Student: The target is a bacterial peptidase M23 domain-containing protein: MIKTGFLLVILFFNLGLGYRLPINALGRNSISSLKLTEIGEFGLLRKERPHVPAHLHTGIDIKRPTNNYQNEPIYPIFEGIVISKRQDGPYAQLIIEHGGDHKFWTVYEHISGIEVDLFDSVSTETKIARFMNRNELNKYGWQFDHFHFEILKVQPIKLKQNNLNPERLFSSYTLVAYTKEDLNKYFYDPLDFLEKHLN

The starting design is a 75-residue minibinder: MSGSRIEIVENKETGKVKLILELPDGKVEITFKSLDDLARKYAKHPDTQRRVFLALTGDEEEVEALLRFLEERLR

Computed backbone of the complex, before any changes:
């Protein structure tokens, strides 16, 4: 008599809906691959400057993962839609809205070579931009050899359109955080967020 | 509070489409490659596009009218 010990084959759904790192690291799935600048940690105090009061760092400053100074890619961490695009100089920026169980937004600043347009649908496989190349770093300064990455809990603030950056419709700059309470009200810690959601 | 208005203007020579949002605090103009391009972008993520246009305009009635127009374009 054959025992009907039916081996239940558990199908692992590799849901292609996972989060991935925003950089070209092997597998794009290990938080240890993210290297930050010396002052690039979330929540660090940024000292007062002319017309800019002291505030807390609202994101992380991610270093280039390789020696590719020609075309080092930047990707979204999740599927989404481009809602804001700024192309000027060292402050070039994208904001992407993400859906799912809850809405959140990602901001990518100090980027270059933007390859997406307003309202484009993107995935974790979409190259949206690159790190600055050598010519750009020589022109704007090597302090920009990184990109600034934010994850927002709240809708970024609508901007009045101007002719210099007509596609820059939103900004996170007006969500300035002066206390840890304000910081956590408006922003996720990107390392904590990614560690929780990466496979 | 009138003052919010959404217009679509097509450039016959290039085929490009300008979406014009006339708002109380200023005008927002967004250029698309074509009307089909705008409609396809809406169709991929209709709830997100609705929310973004509402965030830009603050006028649910005008946004719904725009989205119904784009939906009909795709039929």
């Amino acid at each position: 008599m054959i025992k009907t010990g039916f081996l239940l084959v558990i199908l692992f759904f590799n849901l292609g809906l996972g989060y991935r790192l925003p950089i070209n690291a092997l597998g794009r799935n290990s938080i240890s691959s993210l290297k930050l600048t010396e002052i690039g940690e979330f929540g660090l105090l940024r000292k007062e400057r002319p017309h800019v009061p002291a505030h807390l760092h609202t994101g992380i400053d991610i270093k280039r993962p390789t020696n590719n100074y020609q075309n080092e890619p930047i990707y979204p961490i999740f599927e989404g839609i481009v809602i804001s695009k700024r192309q000027d100089g060292p402050y070039a920026q994208l904001i992407i809205e993400h859906g799912g169980d809850h809405k959140f937004w990602t901001v990518y600043e100090h980027i270059s070579g933007i390859e997406v347009d307003l309202f484009d649908s993107v995935s974790t496989e979409t190259k949206i931009a690159r790190f600055m190349n050598r010519n750009e770093l020589n022109k704007y300064g090597w302090q920009f050899d990184h990109f600034h990455f934010e994850i927002l809990k709240v809708q970024p603030i609508k901007l009045k359109q101007n002719n210099l950056n007509p596609e820059r419709l939103f900004s996170s700059y007006t969500l300035v955080a002066y206390t840890k309470e304000d910081l956590n009200k408006y922003f996720y810690d990107p390392l904590d967020f990614l560690e929780k959601h990466l496979n | 509070m009138s003052g919010s208005r959404i217009e679509i203007v097509e450039n016959k020579e290039t085929g490009k489409v300008k979406l014009i949002l006339e708002l109380p605090d200023g005008k927002v103009e967004i250029t698309f490659k074509s009307l089909d391009d705008l409609a396809r972008k809406y169709a991929k993520h209709p709830d997100t596009q609705r929310r973004v246009f509402l965030a830009l305009t603050g006028d649910e009635e005008e946004v719904e009218a725009l989205l119904r127009f784009l939906e009909e374009r795709l039929r």

Where do they meet?

Tutor: Every structure and binding outcome here is computed, with nothing measured in an assay. The binder's strand 3 and helices 1 and 2 gather around target Phe119, in a hydrophobic patch with Ile81, Ile83 and Phe170. Target Glu97, Asp120, Ser121, Lys158 and Gln161 supply polar contacts. Each step makes replacements in the parent, the best binder so far, and is compared with it.

Student: Would p.Val28Leu with p.Phe53Met be worth keeping?

Tutor: No, predicted binding declines. On strand 3, Leu28 keeps valine's contact with target Gln161 and adds Leu169. On helix 2, Met53 still meets target Phe119. Losing the aromatic ring may cost something, but either replacement could be responsible.

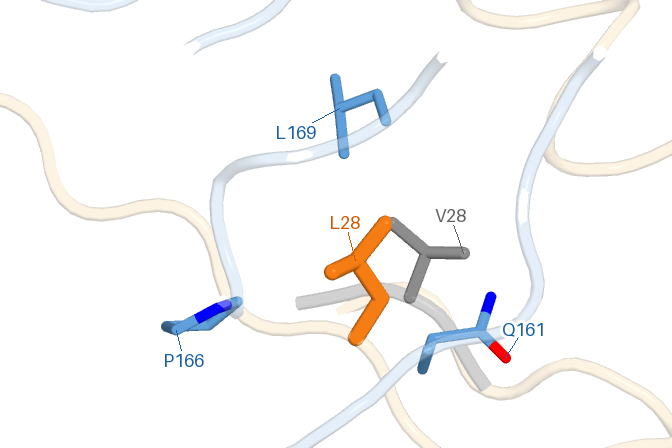
Binder p.Val28Leu near target Gln161, Pro166 and Leu169, with the old side chain gray, the new one orange and target residues blue. These views use one predicted model apiece and draw its polar contacts as dashes; the text follows the consensus of the predictions, so the two can differ.

Student: Does the binder hold on as well with p.Lys27Ser and p.Ala55Trp?

Tutor: No, it is predicted to hold far less well, and its placement becomes uncertain. Lys27 only grazes target Gln161, whereas Ala55 on helix 2 rests against target Phe170. Tryptophan may be too bulky there, though its effect is not isolated.

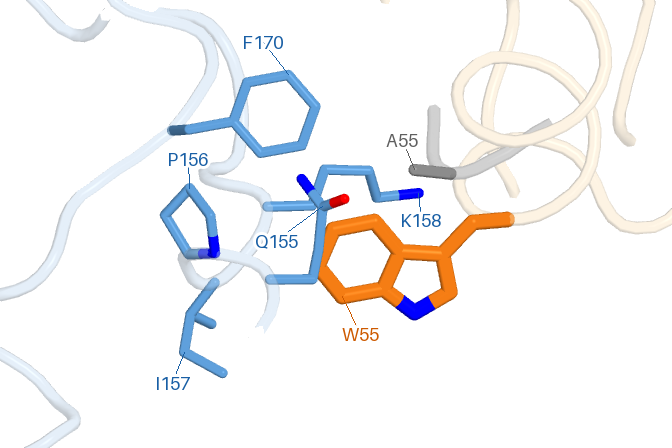
Binder p.Ala55Trp, overlaid on the parent's pose, near target Gln155, Lys158 and Phe170.

Student: Would p.Asp25Tyr hurt the grip?

Tutor: Yes, the modelled grip weakens greatly, leaving no reliable pose. The binder's loop residue Asp25 lies just within reach of target Lys158 and Lys160. Tyrosine may remove a useful charge attraction, although such faint contacts hardly explain so large a loss.

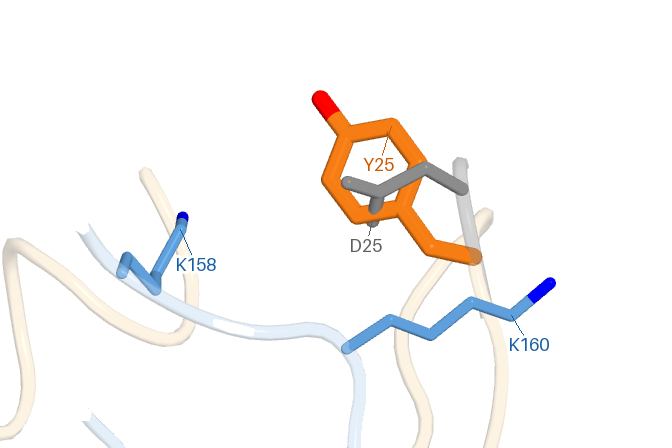
Binder p.Asp25Tyr near target Lys158 and Lys160.

Student: Which way does affinity move with p.Gln49Phe?

Tutor: Sharply upward in the prediction, and this becomes the parent. Both side chains lie against target Phe119 from helix 2. The partner is unchanged, so the gain probably comes from matching its nonpolar ring with another ring in place of a polar amide.

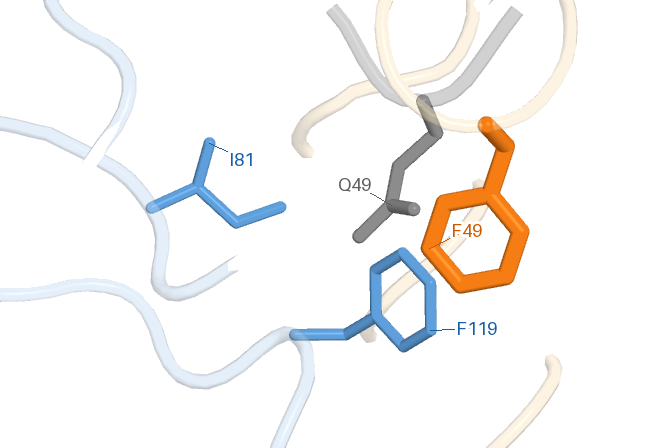
Binder p.Gln49Phe near target Ile81 and Phe119.

Student: What is the net effect of p.Thr48Ala with p.Phe69Glu?

Tutor: A gain in predicted binding, so both carry forward. On helix 2, Ala48 retains target Ile81 but gives up threonine's packing and hydrogen bond with target Glu97. Position 69, on helix 3, has no lasting target contact either way. Binder His45 gains packing against target Ser121, but the contacts do not clearly explain the improvement.

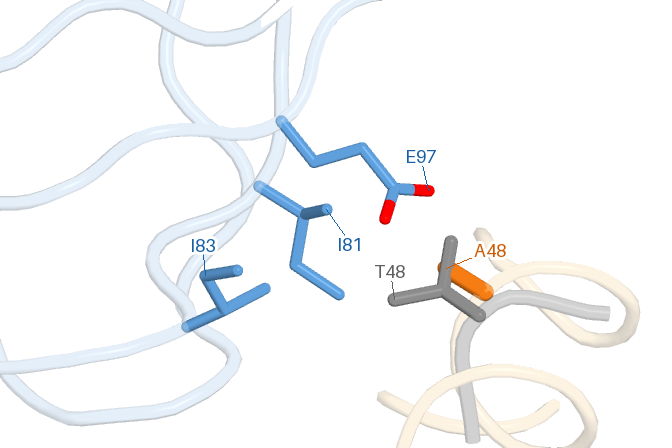
Binder p.Thr48Ala near target Ile81, Ile83 and Glu97.

Student: Is p.His45Lys worth adopting?

Tutor: Not especially; computed binding barely changes, and the parent stays. In the binder's loop, His45 touches target Ile81 and hydrogen-bonds to Ser121. Lysine instead touches target Gly80 and Ser121 and forms a salt bridge with Glu79, apparently an even trade.

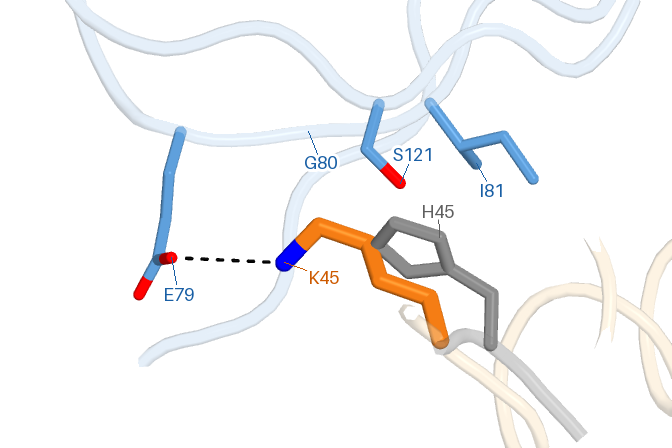
Binder p.His45Lys near target Glu79, Gly80, Ile81 and Ser121.

Student: With p.Lys41Glu and p.Phe53Asp, does it still hold as well?

Tutor: No, expected binding is far weaker, with no dependable pose. Lys41 on helix 1 forms a salt bridge with target Asp120, hydrogen-bonds to the Leu118 backbone and lies against Phe119. Glutamate could repel that aspartate, while Asp53 would put a charge where the binder's ring meets target Phe119.

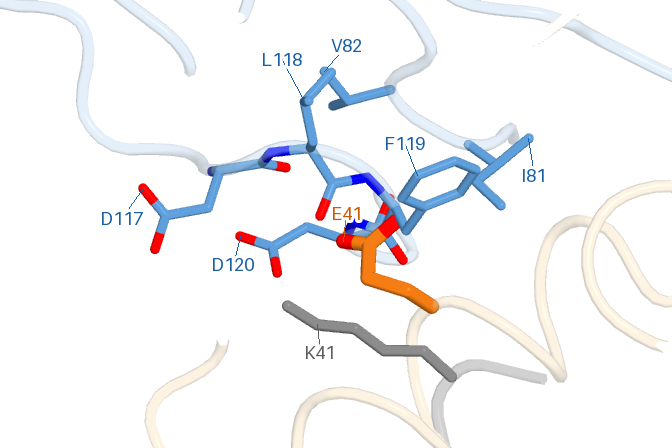
Binder p.Lys41Glu, overlaid on the parent's pose, near target Leu118, Phe119 and Asp120.

Student: Would p.Val52Glu with p.Leu56Phe loosen the grip?

Tutor: Yes, severely in the model, and the pose shifts. On helix 2, Val52 nestles among target Ile83, Phe119 and Phe170; glutamate keeps only Phe119 of these and pairs with target Lys158. Phe56 loses leucine's contacts with target Leu169 and Phe170, and its backbone hydrogen bond moves from target Lys158 to Lys160. Binder Glu29 also loses its backbone bond to target Gln161. Charge in a greasy patch is a plausible cause, as is added bulk.

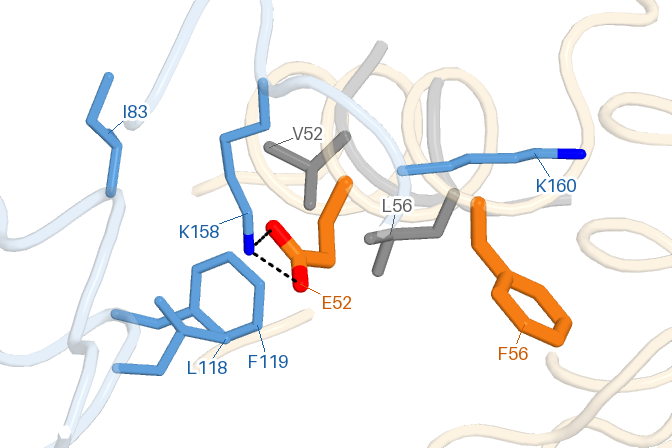
Binder p.Val52Glu and p.Leu56Phe, with the parent overlaid on the new pose, near target Ile83, Phe119, Lys158 and Lys160.

Student: Where does affinity go with p.Val52Ile and p.Phe53Leu?

Tutor: Steeply downward, by prediction. Ile52 keeps valine's partners and adds target Ile81, but Leu53 scarcely reaches target Phe119, and binder Lys41 loses its bond to the target Leu118 backbone. Shape may matter here even when hydrophobic character is preserved.

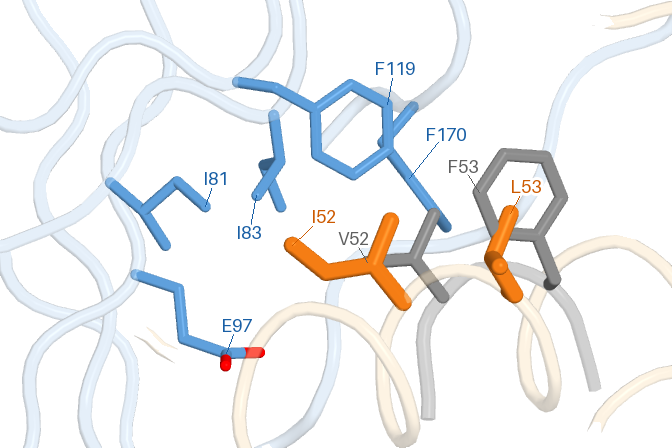
Binder p.Val52Ile and p.Phe53Leu near target Ile81, Ile83, Phe119 and Phe170.

Student: What is the net result of p.Lys41Val?

Tutor: A large loss in predicted binding, without a trustworthy pose. Short, uncharged valine cannot reproduce lysine's salt bridge to target Asp120 or its hydrogen bond to Leu118. This lone replacement suggests that the position needs lysine's reach, its charged tip, or both.

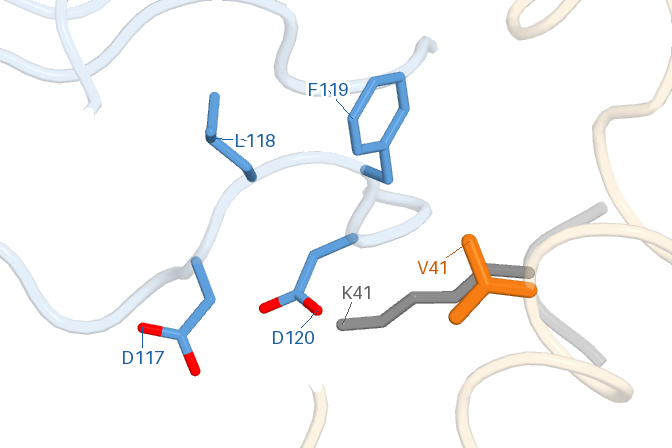
Binder p.Lys41Val, overlaid on the parent's pose, near target Leu118, Phe119 and Asp120.

Student: Would p.Phe49Thr be worth keeping?

Tutor: No, modelled binding declines. Threonine still touches target Phe119, while binder Ile30 slips from that ring to target Leu118. A small, partly polar side chain probably covers the ring less well than phenylalanine.

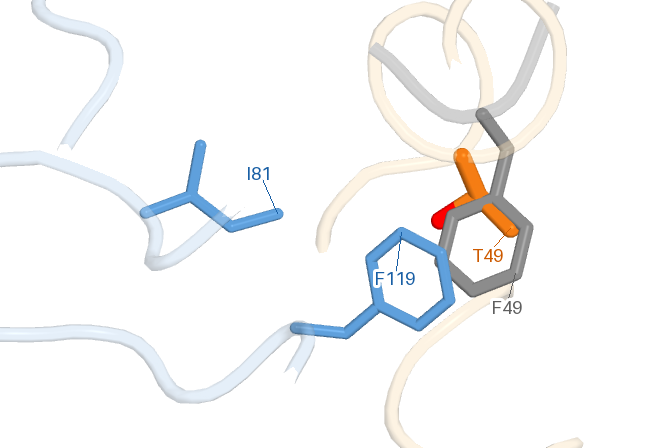
Binder p.Phe49Thr near target Ile81 and Phe119.

Student: Does a variant with p.Lys44Ser and p.His45Asn hold on as well?

Tutor: No, its predicted hold is weaker. Ser44 on helix 1 loses lysine's contact with target Ser121. Asn45 keeps the hydrogen bond to that serine but leaves target Ile81. Binder Lys41 also lets go of target Leu118 and Phe119, so shortening these side chains may unsettle their neighbours.

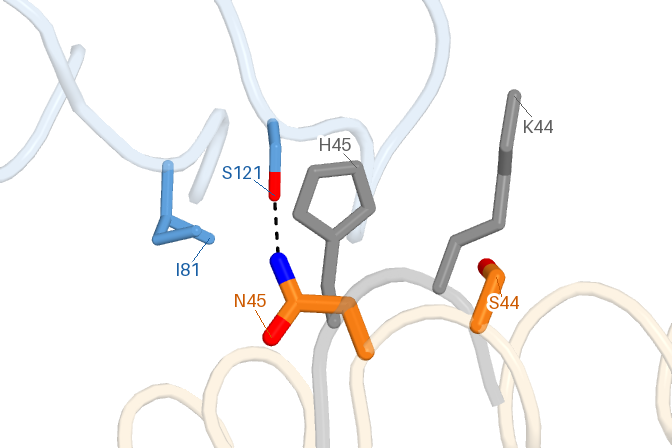
Binder p.Lys44Ser and p.His45Asn, with the parent overlaid on the new pose, near target Ile81 and Ser121.

Student: Would p.His45Asn with p.Leu56Arg hurt the grip?

Tutor: Yes, it is expected to weaken greatly. Asn45 again leaves target Ile81, and binder Lys41 again loses target Leu118 and Phe119, though it gains a salt bridge with target Asp117. Arg56 keeps target Phe170 and adds hydrogen bonds to the target backbone at Leu159 and Leu169, but no longer packs against Leu169. The new polar contacts apparently cannot repay the losses.

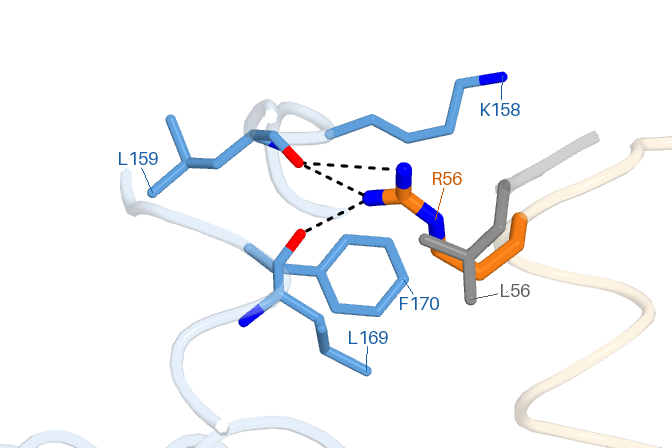
Binder p.Leu56Arg near target Lys158, Leu159, Leu169 and Phe170.

Student: Which direction does affinity take with p.Lys27Pro and p.Ala48Thr?

Tutor: Upward in the prediction, making this the parent. Thr48 keeps target Ile81, recovers the hydrogen bond to Glu97 and reaches Phe119, although binder Phe53 leaves that ring. Pro27 on strand 3, like lysine, only brushes target Gln161. Threonine's contacts look helpful, but an earlier pair improves while removing it, so it cannot be given the credit alone.

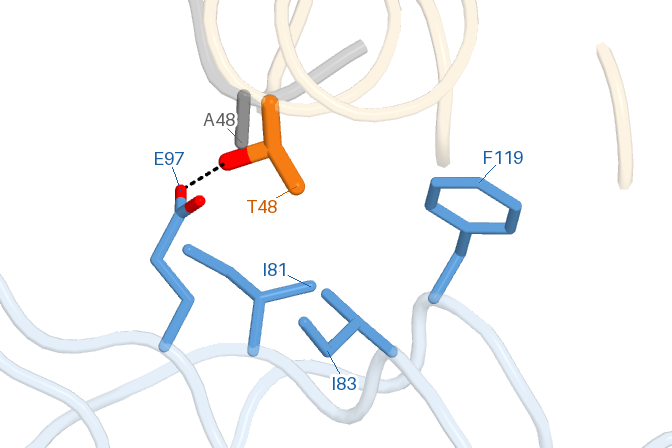
Binder p.Ala48Thr near target Ile81, Glu97 and Phe119.

Student: What is the net effect of p.Lys41Ile with p.His45Leu?

Tutor: A large computed loss, with no clear placement on the target. Neither new side chain can supply the parent's polar links, from Lys41 to target Leu118 and Asp120 and from His45 to target Ser121. That fits the result for valine at 41, though both replacements may contribute.

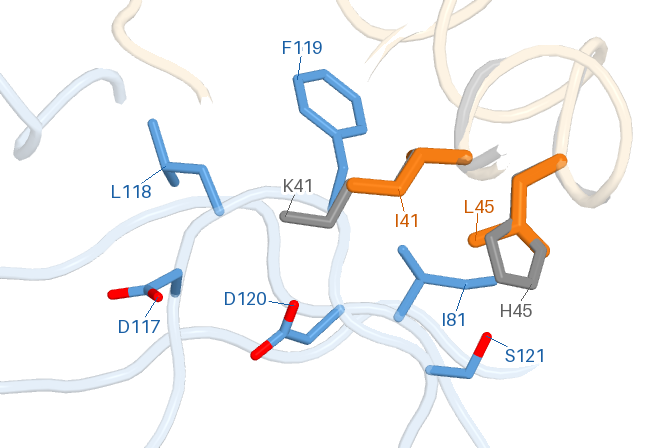
Binder p.Lys41Ile and p.His45Leu, overlaid on the parent's pose, near target Ile81, Leu118, Asp120 and Ser121.

Student: Are p.Phe32Leu and p.Lys44Leu worth adopting together?

Tutor: No, predicted binding falls sharply. Phe32 on strand 3 sits against target Phe119, which leucine hardly reaches. Binder Thr48 and Val52 also lose that ring, although Phe53 regains it. Position 44 only skims target Ser121 either way, so disturbed central packing seems the likelier explanation.

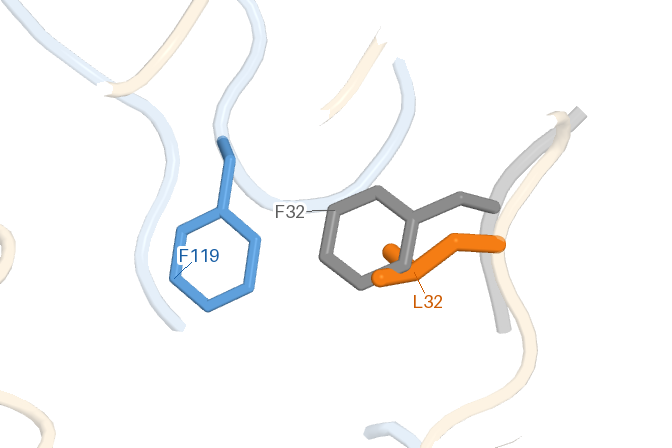
Binder p.Phe32Leu near target Phe119.

Student: Does it hold as well with p.Asp36Glu and p.Lys44Glu?

Tutor: Yes, about as well in the model, and the parent is retained. Both lie on helix 1, where position 36 makes no sustained target contact and position 44 remains at the fringe of target Ser121. That may be why even a charge reversal is tolerated.

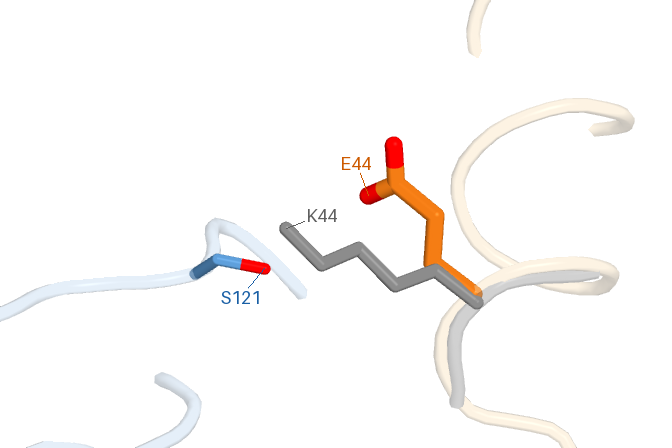
Binder p.Lys44Glu near target Ser121.

Student: Would p.Val28Phe weaken the grip?

Tutor: Yes, predicted binding weakens. Valine makes only glancing contact with target Gln161 and Leu169, and phenylalanine presses against both. However, binder Leu56 loses its backbone hydrogen bond to target Lys158, suggesting that bulk here displaces a useful contact nearby.

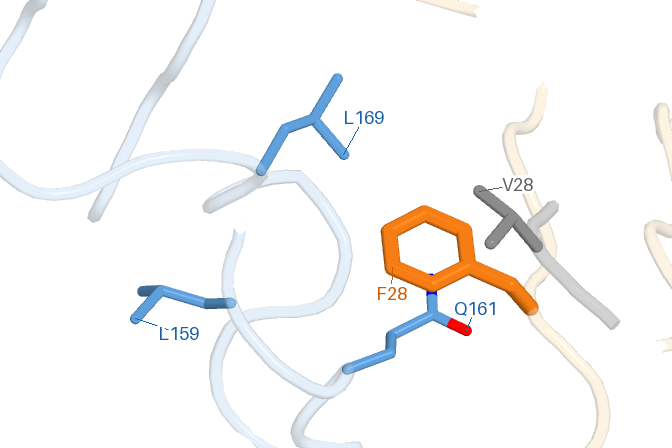
Binder p.Val28Phe near target Leu159, Gln161 and Leu169.

Student: Which design comes out best overall?

Tutor: The one carrying p.Lys27Pro, p.Gln49Phe and p.Phe69Glu, with position 48 back to threonine. It is predicted to bind far better than the start, with a confidently modelled interface: MSGSRIEIVENKETGKVKLILELPDGPVEITFKSLDDLARKYAKHPDTFRRVFLALTGDEEEVEALLRELEERLR

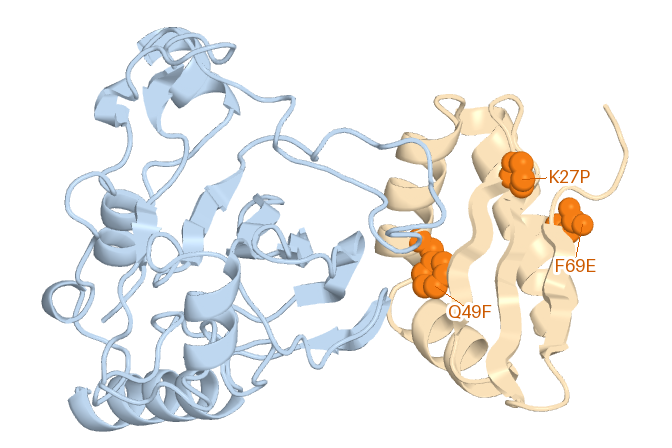
The final complex, with the target pale blue, the binder pale orange and side chains differing from the start as orange spheres.

Student: So what does this target want from a binder?

Tutor: The predictions favor close hydrophobic packing around target Phe119, from aromatic Phe32 and Phe49 alongside Ile30 and Val52. Phe49 is the only improvement shown in isolation. They also favor the binder's long, positive Lys41 against target Asp120 and the Leu118 backbone.

Around that centre, binder His45 links target Ile81 and Ser121, though lysine does about as well there, and binder Thr48 and Arg51 offer polar partners to target Glu97. The binder's small Ala55 fits against target Phe170, its acidic Asp25 pairs with target Lys158, and its Glu29 and Leu56 make backbone hydrogen bonds to target Gln161 and Lys158.

The predictions argue against removing the binder's Lys41 or Asp25, shrinking Phe49 or enlarging Val28. Less certainly, since the evidence comes from paired replacements, they disfavor losing the rings at 32 and 53, asparagine at 45, charge at 52 and extra bulk at 55 or 56. A new contact at the edge seems a poor trade if it disturbs those already in place.